Client: The target is the ferredoxin subunit of nitrite reductase and ring-hydroxylating dioxygenase from Solitalea: MAVKWYKLEGINWIEQDNRNYSLAFQKIGSAKICLLKRGDAIDAFQNKCPHAGGSLSEGWVENDSIVCPVHRHKFDIKNGRETTEQGNCIRIYPVKIIDADLFIGLPVSYLNPINWFK

The starting antibody Fv is numbered sequentially along its heavy (H:) and light (L:) chains, with target residues left unprefixed: VH: EVQLVESGGDLVKPGGSLKLSCAASGFSFEYREMSWVRQTPDKRLEWVATISSSGSSTYYPDTVKGRFTISRDNAKNTLYLQMSSLKSEDTAMYYCTRLPTYSASLEGDGSYWGQGTSVTVSS VL: NIMMTQSPSSLAVSAGEKVTMNCKSSQSLANPWGVAEDLAWYQQKPGQSPKLLIYWVDFRASGVPDRFTGSGSGTDFTLTISSVQTEDLAVYYCHQSNPGSPHTFGGGTKLEIK

In silico complex, binder last:
Amino acid sequence: MAVKWYKLEGINWIEQDNRNYSLAFQKIGSAKICLLKRGDAIDAFQNKCPHAGGSLSEGWVENDSIVCPVHRHKFDIKNGRETTEQGNCIRIYPVKIIDADLFIGLPVSYLNPINWFK
Amino acid sequence: EVQLVESGGDLVKPGGSLKLSCAASGFSFEYREMSWVRQTPDKRLEWVATISSSGSSTYYPDTVKGRFTISRDNAKNTLYLQMSSLKSEDTAMYYCTRLPTYSASLEGDGSYWGQGTSVTVSS
Amino acid sequence: NIMMTQSPSSLAVSAGEKVTMNCKSSQSLANPWGVAEDLAWYQQKPGQSPKLLIYWVDFRASGVPDRFTGSGSGTDFTLTISSVQTEDLAVYYCHQSNPGSPHTFGGGTKLEIK
């Protein structure tokens, strides 16, 4: 699958209650993205919770999972699977750092204007 | 700079036990899944175990499941591999490694491997 | 398990020649959770630990020279060295880390310089 890389700028990192992590929200075209920073590790995944459309960037992290604030469903940050193994999944996006700039890889299909209303 | 330093490799008899350690530094160890990969004398690479960042999930191939246990101590930045019921086919160089994922890292992208620790299982 | 088959098992070339080596998986490595296949290439020089060359099929790790190129999709993947240098003497391994499957490595391709 073809991937296009986007430089992420103006990231508003929100520190979580004296925890060693921060969450941020980014929108690129139709893609709504949650960013997570823990120490020197940065992860990116879809922001929309598949259950009721909650915003994962407004949730919290437990162990290896992001927790949706609406119904508290949990998704593994590495593989996107709901931790109950019975439910939905979230997309995990590759990120890389080049010369201190953060880039995210998104599918080329996200660039089609007809998909921007998703 | 990222460093992974394995220790605890030894010569043991079949049926014996051994615990390997890996000291990690230069990255946020507690937020990275970690793995053990071994290289057998014929130079083949075999994945041995993976543990999630928190330690709540562990994964093994059938060849070692039930005999090997991966664990971690995030306060000490240390990864472990407890091996039991050792067989001659477990003879290998054991590497502590951070395999590639979709995560970005401030210290650099990619994968890091230690120097290895040698395990020999022989009568 | 996903079997990874590398070819050739060994080859010898002169410095400056182009080298192509192949890695084939027994199942498609398409990743429903992400956008890039979890296929990597490692270089292991004599007496050293493996070092990452390529990840996500075609992304060079930091510090890897431009002469190393990864390509492929699905079940068929290629590592190409456009102009081999003497320091490229190594065994090269492919590795898949498809979620939900055990990690597996190819058997390696040994590159020698004439």

Consultant: However plausible, the structures and binding effects here are computed, not measured.

Client: The first mutant has threonine in place of H:Tyr102, which lies against Ile92, Tyr93 and Pro94, and valine in place of L:Tyr55, which grazes Lys96. Relative to the starting reference, would that be expected to raise or lower binding?

Consultant: Lower it, most likely. Threonine keeps the backbone hydrogen bond to Val95 but loses Tyr93, and valine makes no steady contact. The short threonine may cover too little surface.

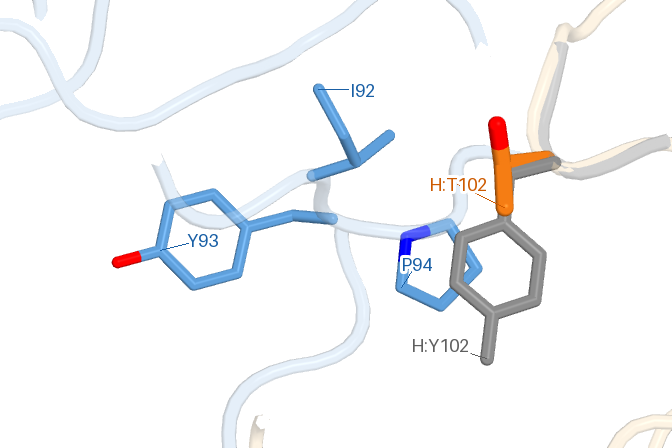
Threonine in place of H:Tyr102 near Ile92, Tyr93 and Pro94, with the old side chain gray, the new orange and the target blue. In every panel, a dashed line is a polar contact in that particular model; the text goes by what most predictions agree on, which may be fewer bonds.

Client: What happens with phenylalanine in place of H:Ser28, which hydrogen-bonds to Asp40, and lysine in place of H:Leu106, which touches Asp40 and Ile97?

Consultant: Binding is predicted to deteriorate. Phenylalanine loses serine's hydrogen bonds and lysine loses Ile97; either could be responsible.

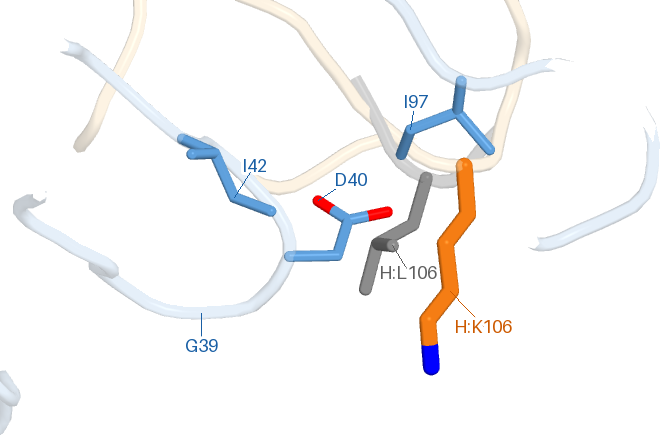
Lysine in place of H:Leu106, near Asp40, Ile42 and Ile97.

Client: Would isoleucine in place of H:Arg32, against Ala41, and aspartate in place of H:Ser103, hydrogen-bonded to Asp43, tighten or loosen the modelled grip?

Consultant: Loosen it greatly, the predictions say. Isoleucine hardly reaches Ala41. Aspartate pairs with Lys78 but sits beside Asp43, which probably repels it.

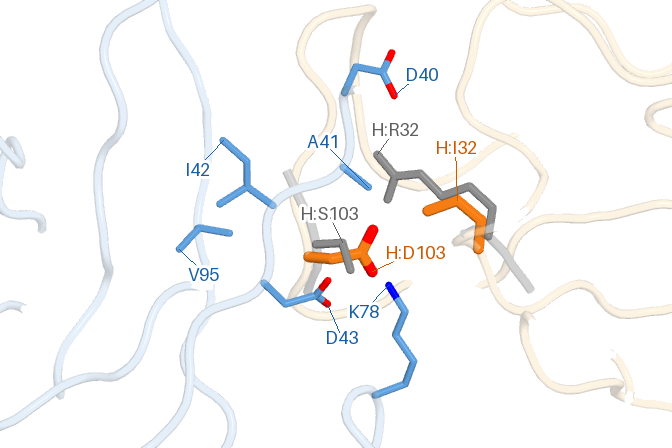
Aspartate in place of H:Ser103 and isoleucine in place of H:Arg32, near Ala41, Asp43 and Lys78.

Client: Take histidine in place of H:Ser52, hydrogen-bonded to Asp64, and lysine in place of H:Ala104, which bonds to Ile42's backbone and nestles against Val95, Lys96 and Ile97. Is the prediction a stronger binder, a weaker binder or no change?

Consultant: A far weaker predicted binder. The complex cannot be placed reliably, so crowding by lysine in alanine's niche is only a guess.

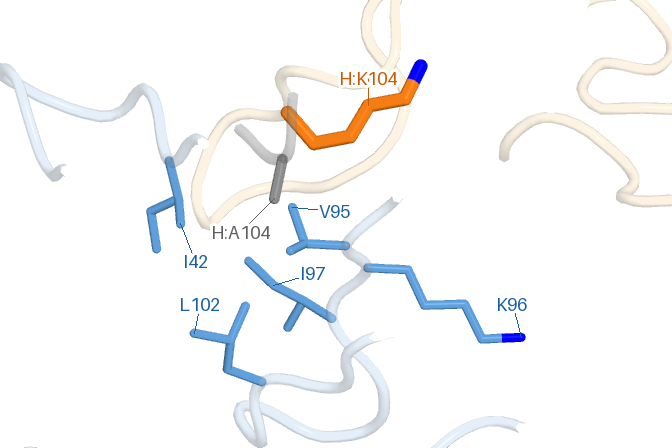
Lysine in place of H:Ala104, near Ile42, Val95, Lys96 and Ile97.

Client: At those same Ala41 and Val95 contacts, is tyrosine in place of H:Arg32, with valine in place of H:Ala104, an improvement or a regression?

Consultant: A predicted regression. Valine keeps alanine's contacts, and tyrosine hydrogen-bonds to Asp40 while H:Ser28 loses a bond there. The contacts give no clear explanation.

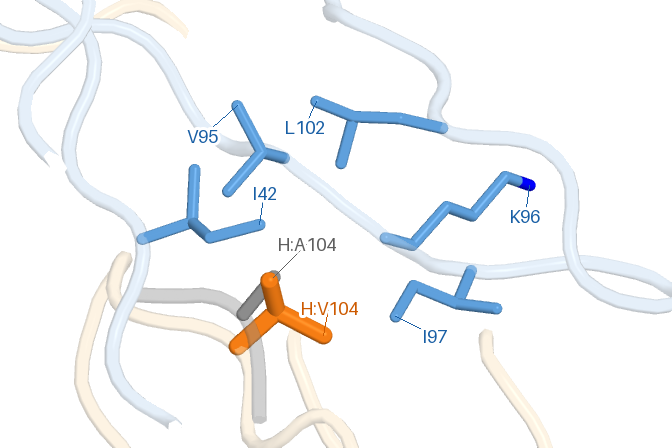
Valine in place of H:Ala104, near Ile42, Val95 and Ile97.

Client: Would valine in place of H:Ser56, hydrogen-bonded to Asp64, and isoleucine in place of L:Gly34, which brushes Ile92, be expected to raise or lower binding?

Consultant: Raise it, most likely, making this mutant the reference. Valine rests on Asn63, isoleucine covers Asn79 and Ile92, and H:Arg32 gains a salt bridge to Asp40. The added packing may outweigh the lost hydrogen bond.

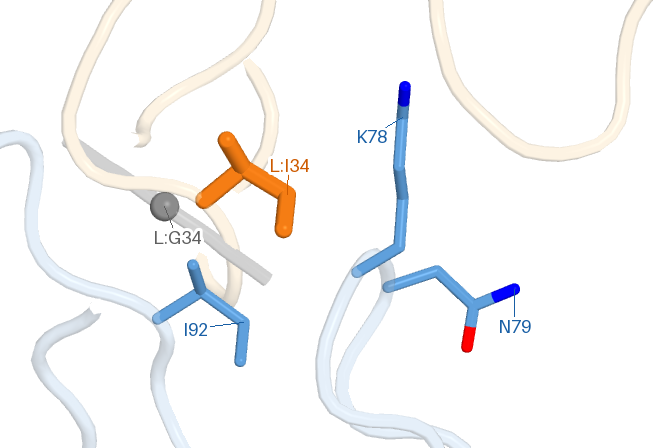
Isoleucine in place of L:Gly34, near Asn79 and Ile92.

Client: What happens with lysine in place of H:Ser54, which touches Asn63 and bonds to Asp64, and phenylalanine in place of H:Tyr102, against Ile92?

Consultant: Predicted binding deteriorates. Phenylalanine keeps tyrosine's contacts, whereas H:Lys54 and H:Ser53 both lose hydrogen bonds to Asp64, the likelier cause.

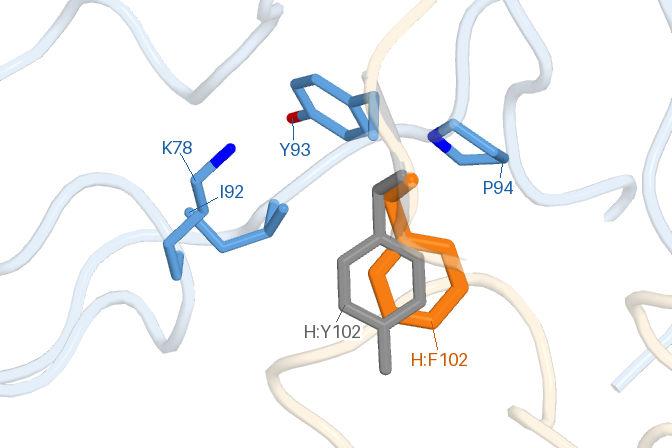
Phenylalanine in place of H:Tyr102, near Ile92 and Pro94.

Client: Would histidine in place of H:Arg32, now paired with Asp40, and asparagine in place of L:Phe59, against Trp5 and Lys96, tighten or loosen the modelled grip?

Consultant: Tighten it, by prediction, so this becomes the reference. Histidine hydrogen-bonds to Asp40 while still touching Ala41, and asparagine hydrogen-bonds to Lys96. Compact polar groups may suit these charged partners.

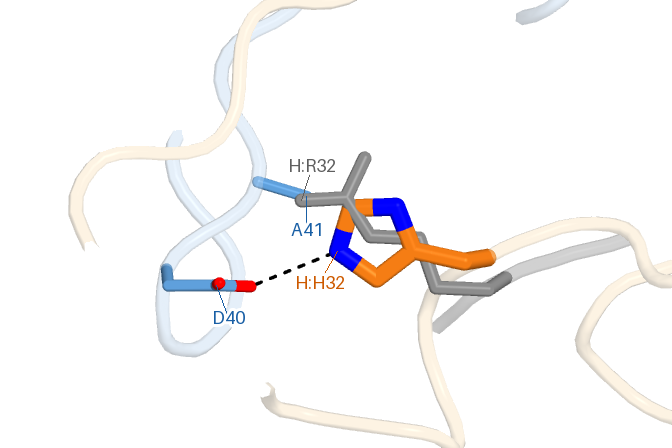
Histidine in place of H:Arg32, near Asp40 and Ala41.

Client: Try glutamate in place of L:Asn59, that Lys96 partner, and aspartate in place of L:Gly100, which has no steady contact. Is the prediction stronger, weaker or no change?

Consultant: No real change is predicted, so the reference stays. Salt bridges form with Lys96 and Arg81 respectively, but may only repay the cost of shedding water.

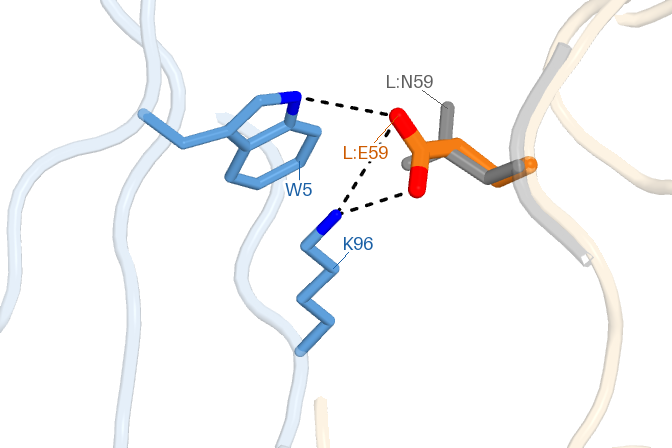
Glutamate in place of L:Asn59, near Trp5 and Lys96.

Client: Consider glycine in place of H:Asp109, hydrogen-bonded to Ile97's backbone, and phenylalanine in place of L:Trp33, which touches Cys89 and bonds to Ile92's backbone. Improvement or regression?

Consultant: Neither; it is predicted to perform on par and is not kept. Phenylalanine preserves both contacts, and the bond glycine loses seems dispensable.

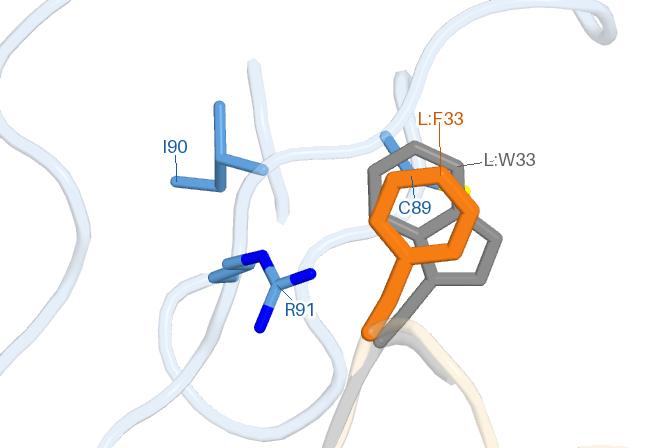
Phenylalanine in place of L:Trp33, near Cys89, Ile90 and Arg91.

Client: Next come leucine in place of H:Phe27, grazing Asp40; lysine in place of H:Tyr102, against Ile92 and Pro94; isoleucine in place of H:Ser105, hydrogen-bonded to Asp40; and isoleucine in place of H:Leu106, against Asp40, Ile42 and Ile97. Would they be expected to raise or lower binding?

Consultant: Raise it, most likely, and all four enter the reference. H:Ile105 leans on Asp40, H:Ile106 adds Lys37, and the other two keep their predecessors' contacts. Branched side chains may fit this strand region better, though no substitution earns individual credit.

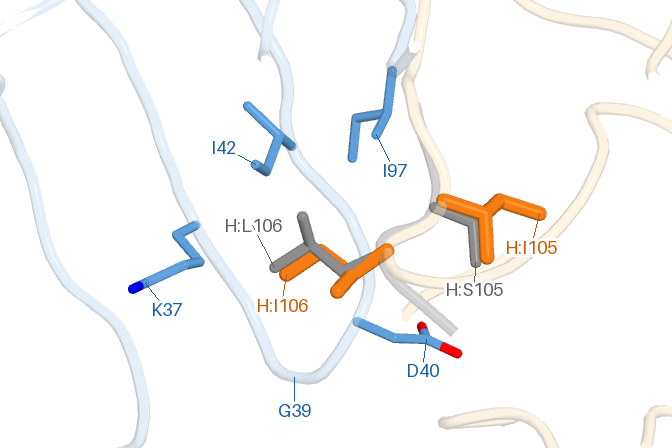
Isoleucines in place of H:Leu106 and H:Ser105, near Lys37, Asp40, Ile42 and Ile97.

Client: What happens with tyrosine in place of H:Ser53, whose backbone bonds to Asp64, and asparagine in place of H:Ala104, against Val95, Lys96 and Ile97?

Consultant: Binding is expected to deteriorate. Tyrosine touches Arg38 and Asp64 but loses the bond, and asparagine loses Lys96 and Ile97. Lysine, valine and asparagine are all larger than H:Ala104, hinting at limited room, though none comes alone.

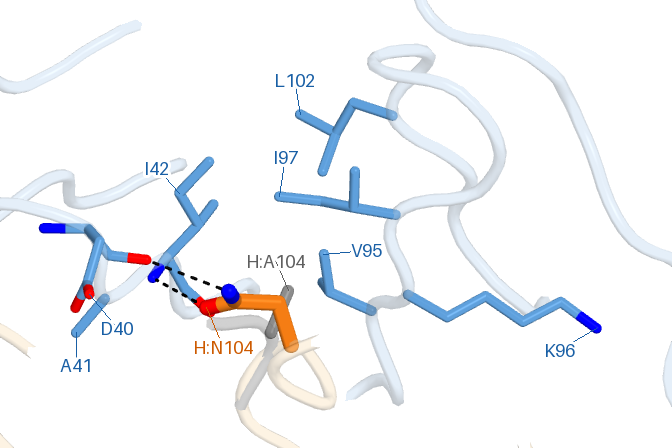
Asparagine in place of H:Ala104, near Ile42, Val95, Lys96 and Ile97.

Client: Another mutant has isoleucine in place of H:Gly26, without steady contact; aspartate in place of H:Ser103, bonded to Asp43 and Lys78; methionine in place of L:Ala36, grazing Met1, Val3 and Pro94; and serine in place of L:Glu37, bonded to Met1's backbone. Is the modelled grip tighter or looser?

Consultant: Looser, by prediction. Methionine settles against Val3, Trp5 and Pro94, but isoleucine and serine make no steady contact, and H:Ser28 loses bonds to Asp40. Aspartate again faces Asp43, suggesting repulsion despite its bridge to Lys78.

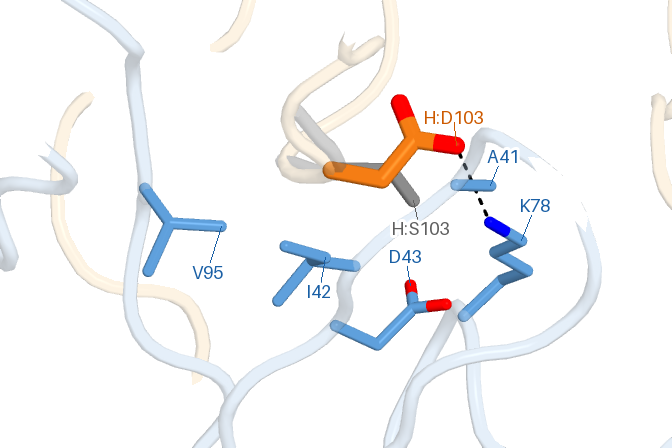
Aspartate in place of H:Ser103, near Asp43 and Lys78.

Client: How would you sort glutamate in place of H:Leu27, grazing Asp40, with arginine in place of L:Trp56, against Trp5, Pro94, Val95 and Lys96?

Consultant: A weaker predicted binder. Arginine bonds to Val95's backbone but loses Trp5 and Lys96, probably missing the broad ring. Glutamate makes no steady contact, and neighboring H:Ser28 loses bonds to Asp40.

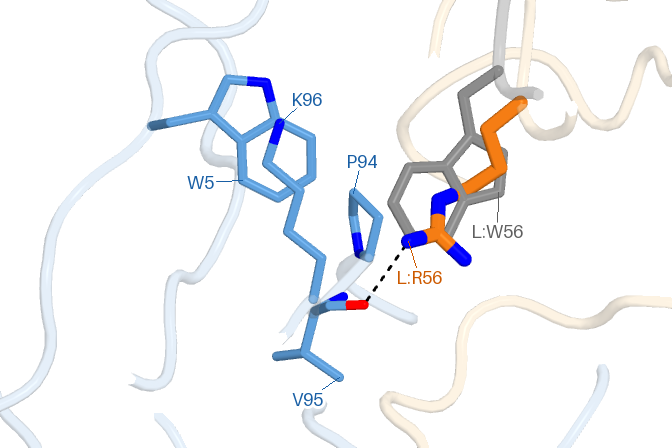
Arginine in place of L:Trp56, near Trp5, Pro94, Val95 and Lys96.

Client: Is serine in place of L:Pro32, brushing Arg91, with isoleucine in place of L:Tyr55, brushing Lys96, an improvement or a regression?

Consultant: Neither, by prediction, and the reference stands. Serine's backbone bonds to Arg91, while isoleucine has no steady contact. Both positions seem peripheral.

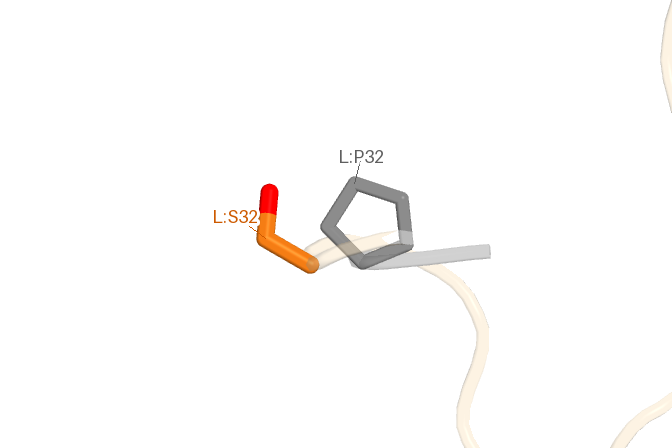
Serine in place of L:Pro32, with no target residue close enough to draw.

Client: Would threonine in place of H:Ser28, bonded to Asp40, and phenylalanine in place of L:Trp33, now against Cys89, Ile90 and Arg91, be expected to raise or lower binding?

Consultant: Neither; predicted binding stays about level, and the reference is unchanged. Threonine's hydroxyl preserves the hydrogen bonding, and phenylalanine loses only Ile90, so both seem adequate stand-ins.

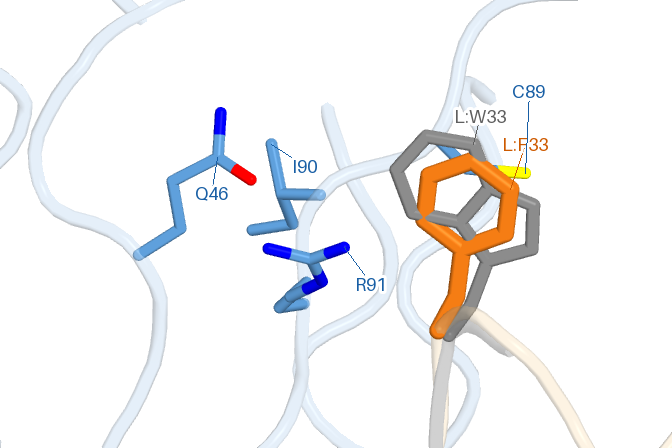
Phenylalanine in place of L:Trp33, near Cys89, Ile90 and Arg91.

Client: Which design is best overall?

Consultant: The reference carrying H:Leu27, H:His32, H:Val56, H:Lys102, H:Ile105, H:Ile106, L:Ile34 and L:Asn59, predicted to bind far better than the start: VH: EVQLVESGGDLVKPGGSLKLSCAASGLSFEYHEMSWVRQTPDKRLEWVATISSSGVSTYYPDTVKGRFTISRDNAKNTLYLQMSSLKSEDTAMYYCTRLPTKSAIIEGDGSYWGQGTSVTVSS VL: NIMMTQSPSSLAVSAGEKVTMNCKSSQSLANPWIVAEDLAWYQQKPGQSPKLLIYWVDNRASGVPDRFTGSGSGTDFTLTISSVQTEDLAVYYCHQSNPGSPHTFGGGTKLEIK

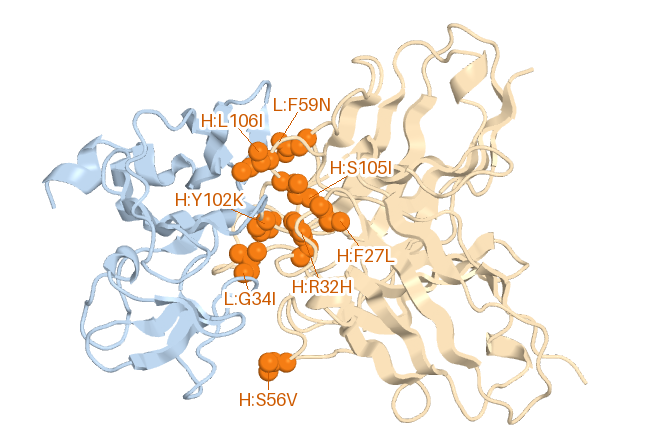
The final complex, target pale blue and binder pale orange, with side chains differing from the start as orange spheres.

Client: What does this target want from a binder?

Consultant: The predictions favor a heavy-chain CDR3 that bonds backbone to backbone with Val95, Ile42 and Asp40, with small H:Ala104, neutral H:Ser103 and branched hydrophobic residues at H:105 and H:106. They favor a hydroxyl at H:28 and histidine at H:32 for Asp40, and serines at H:52 to H:54 for Asp64, with valine at H:56 beside them. On the light chain they favor aromatics at L:33 and L:56, isoleucine at L:34 and a polar partner for Lys96 at L:59.

Since substitutions always come in groups, the cautions are inferences: avoid enlarging H:Ala104, placing an acid beside Asp43, or trading those serines for bulky residues, and do not count on extra salt bridges to help.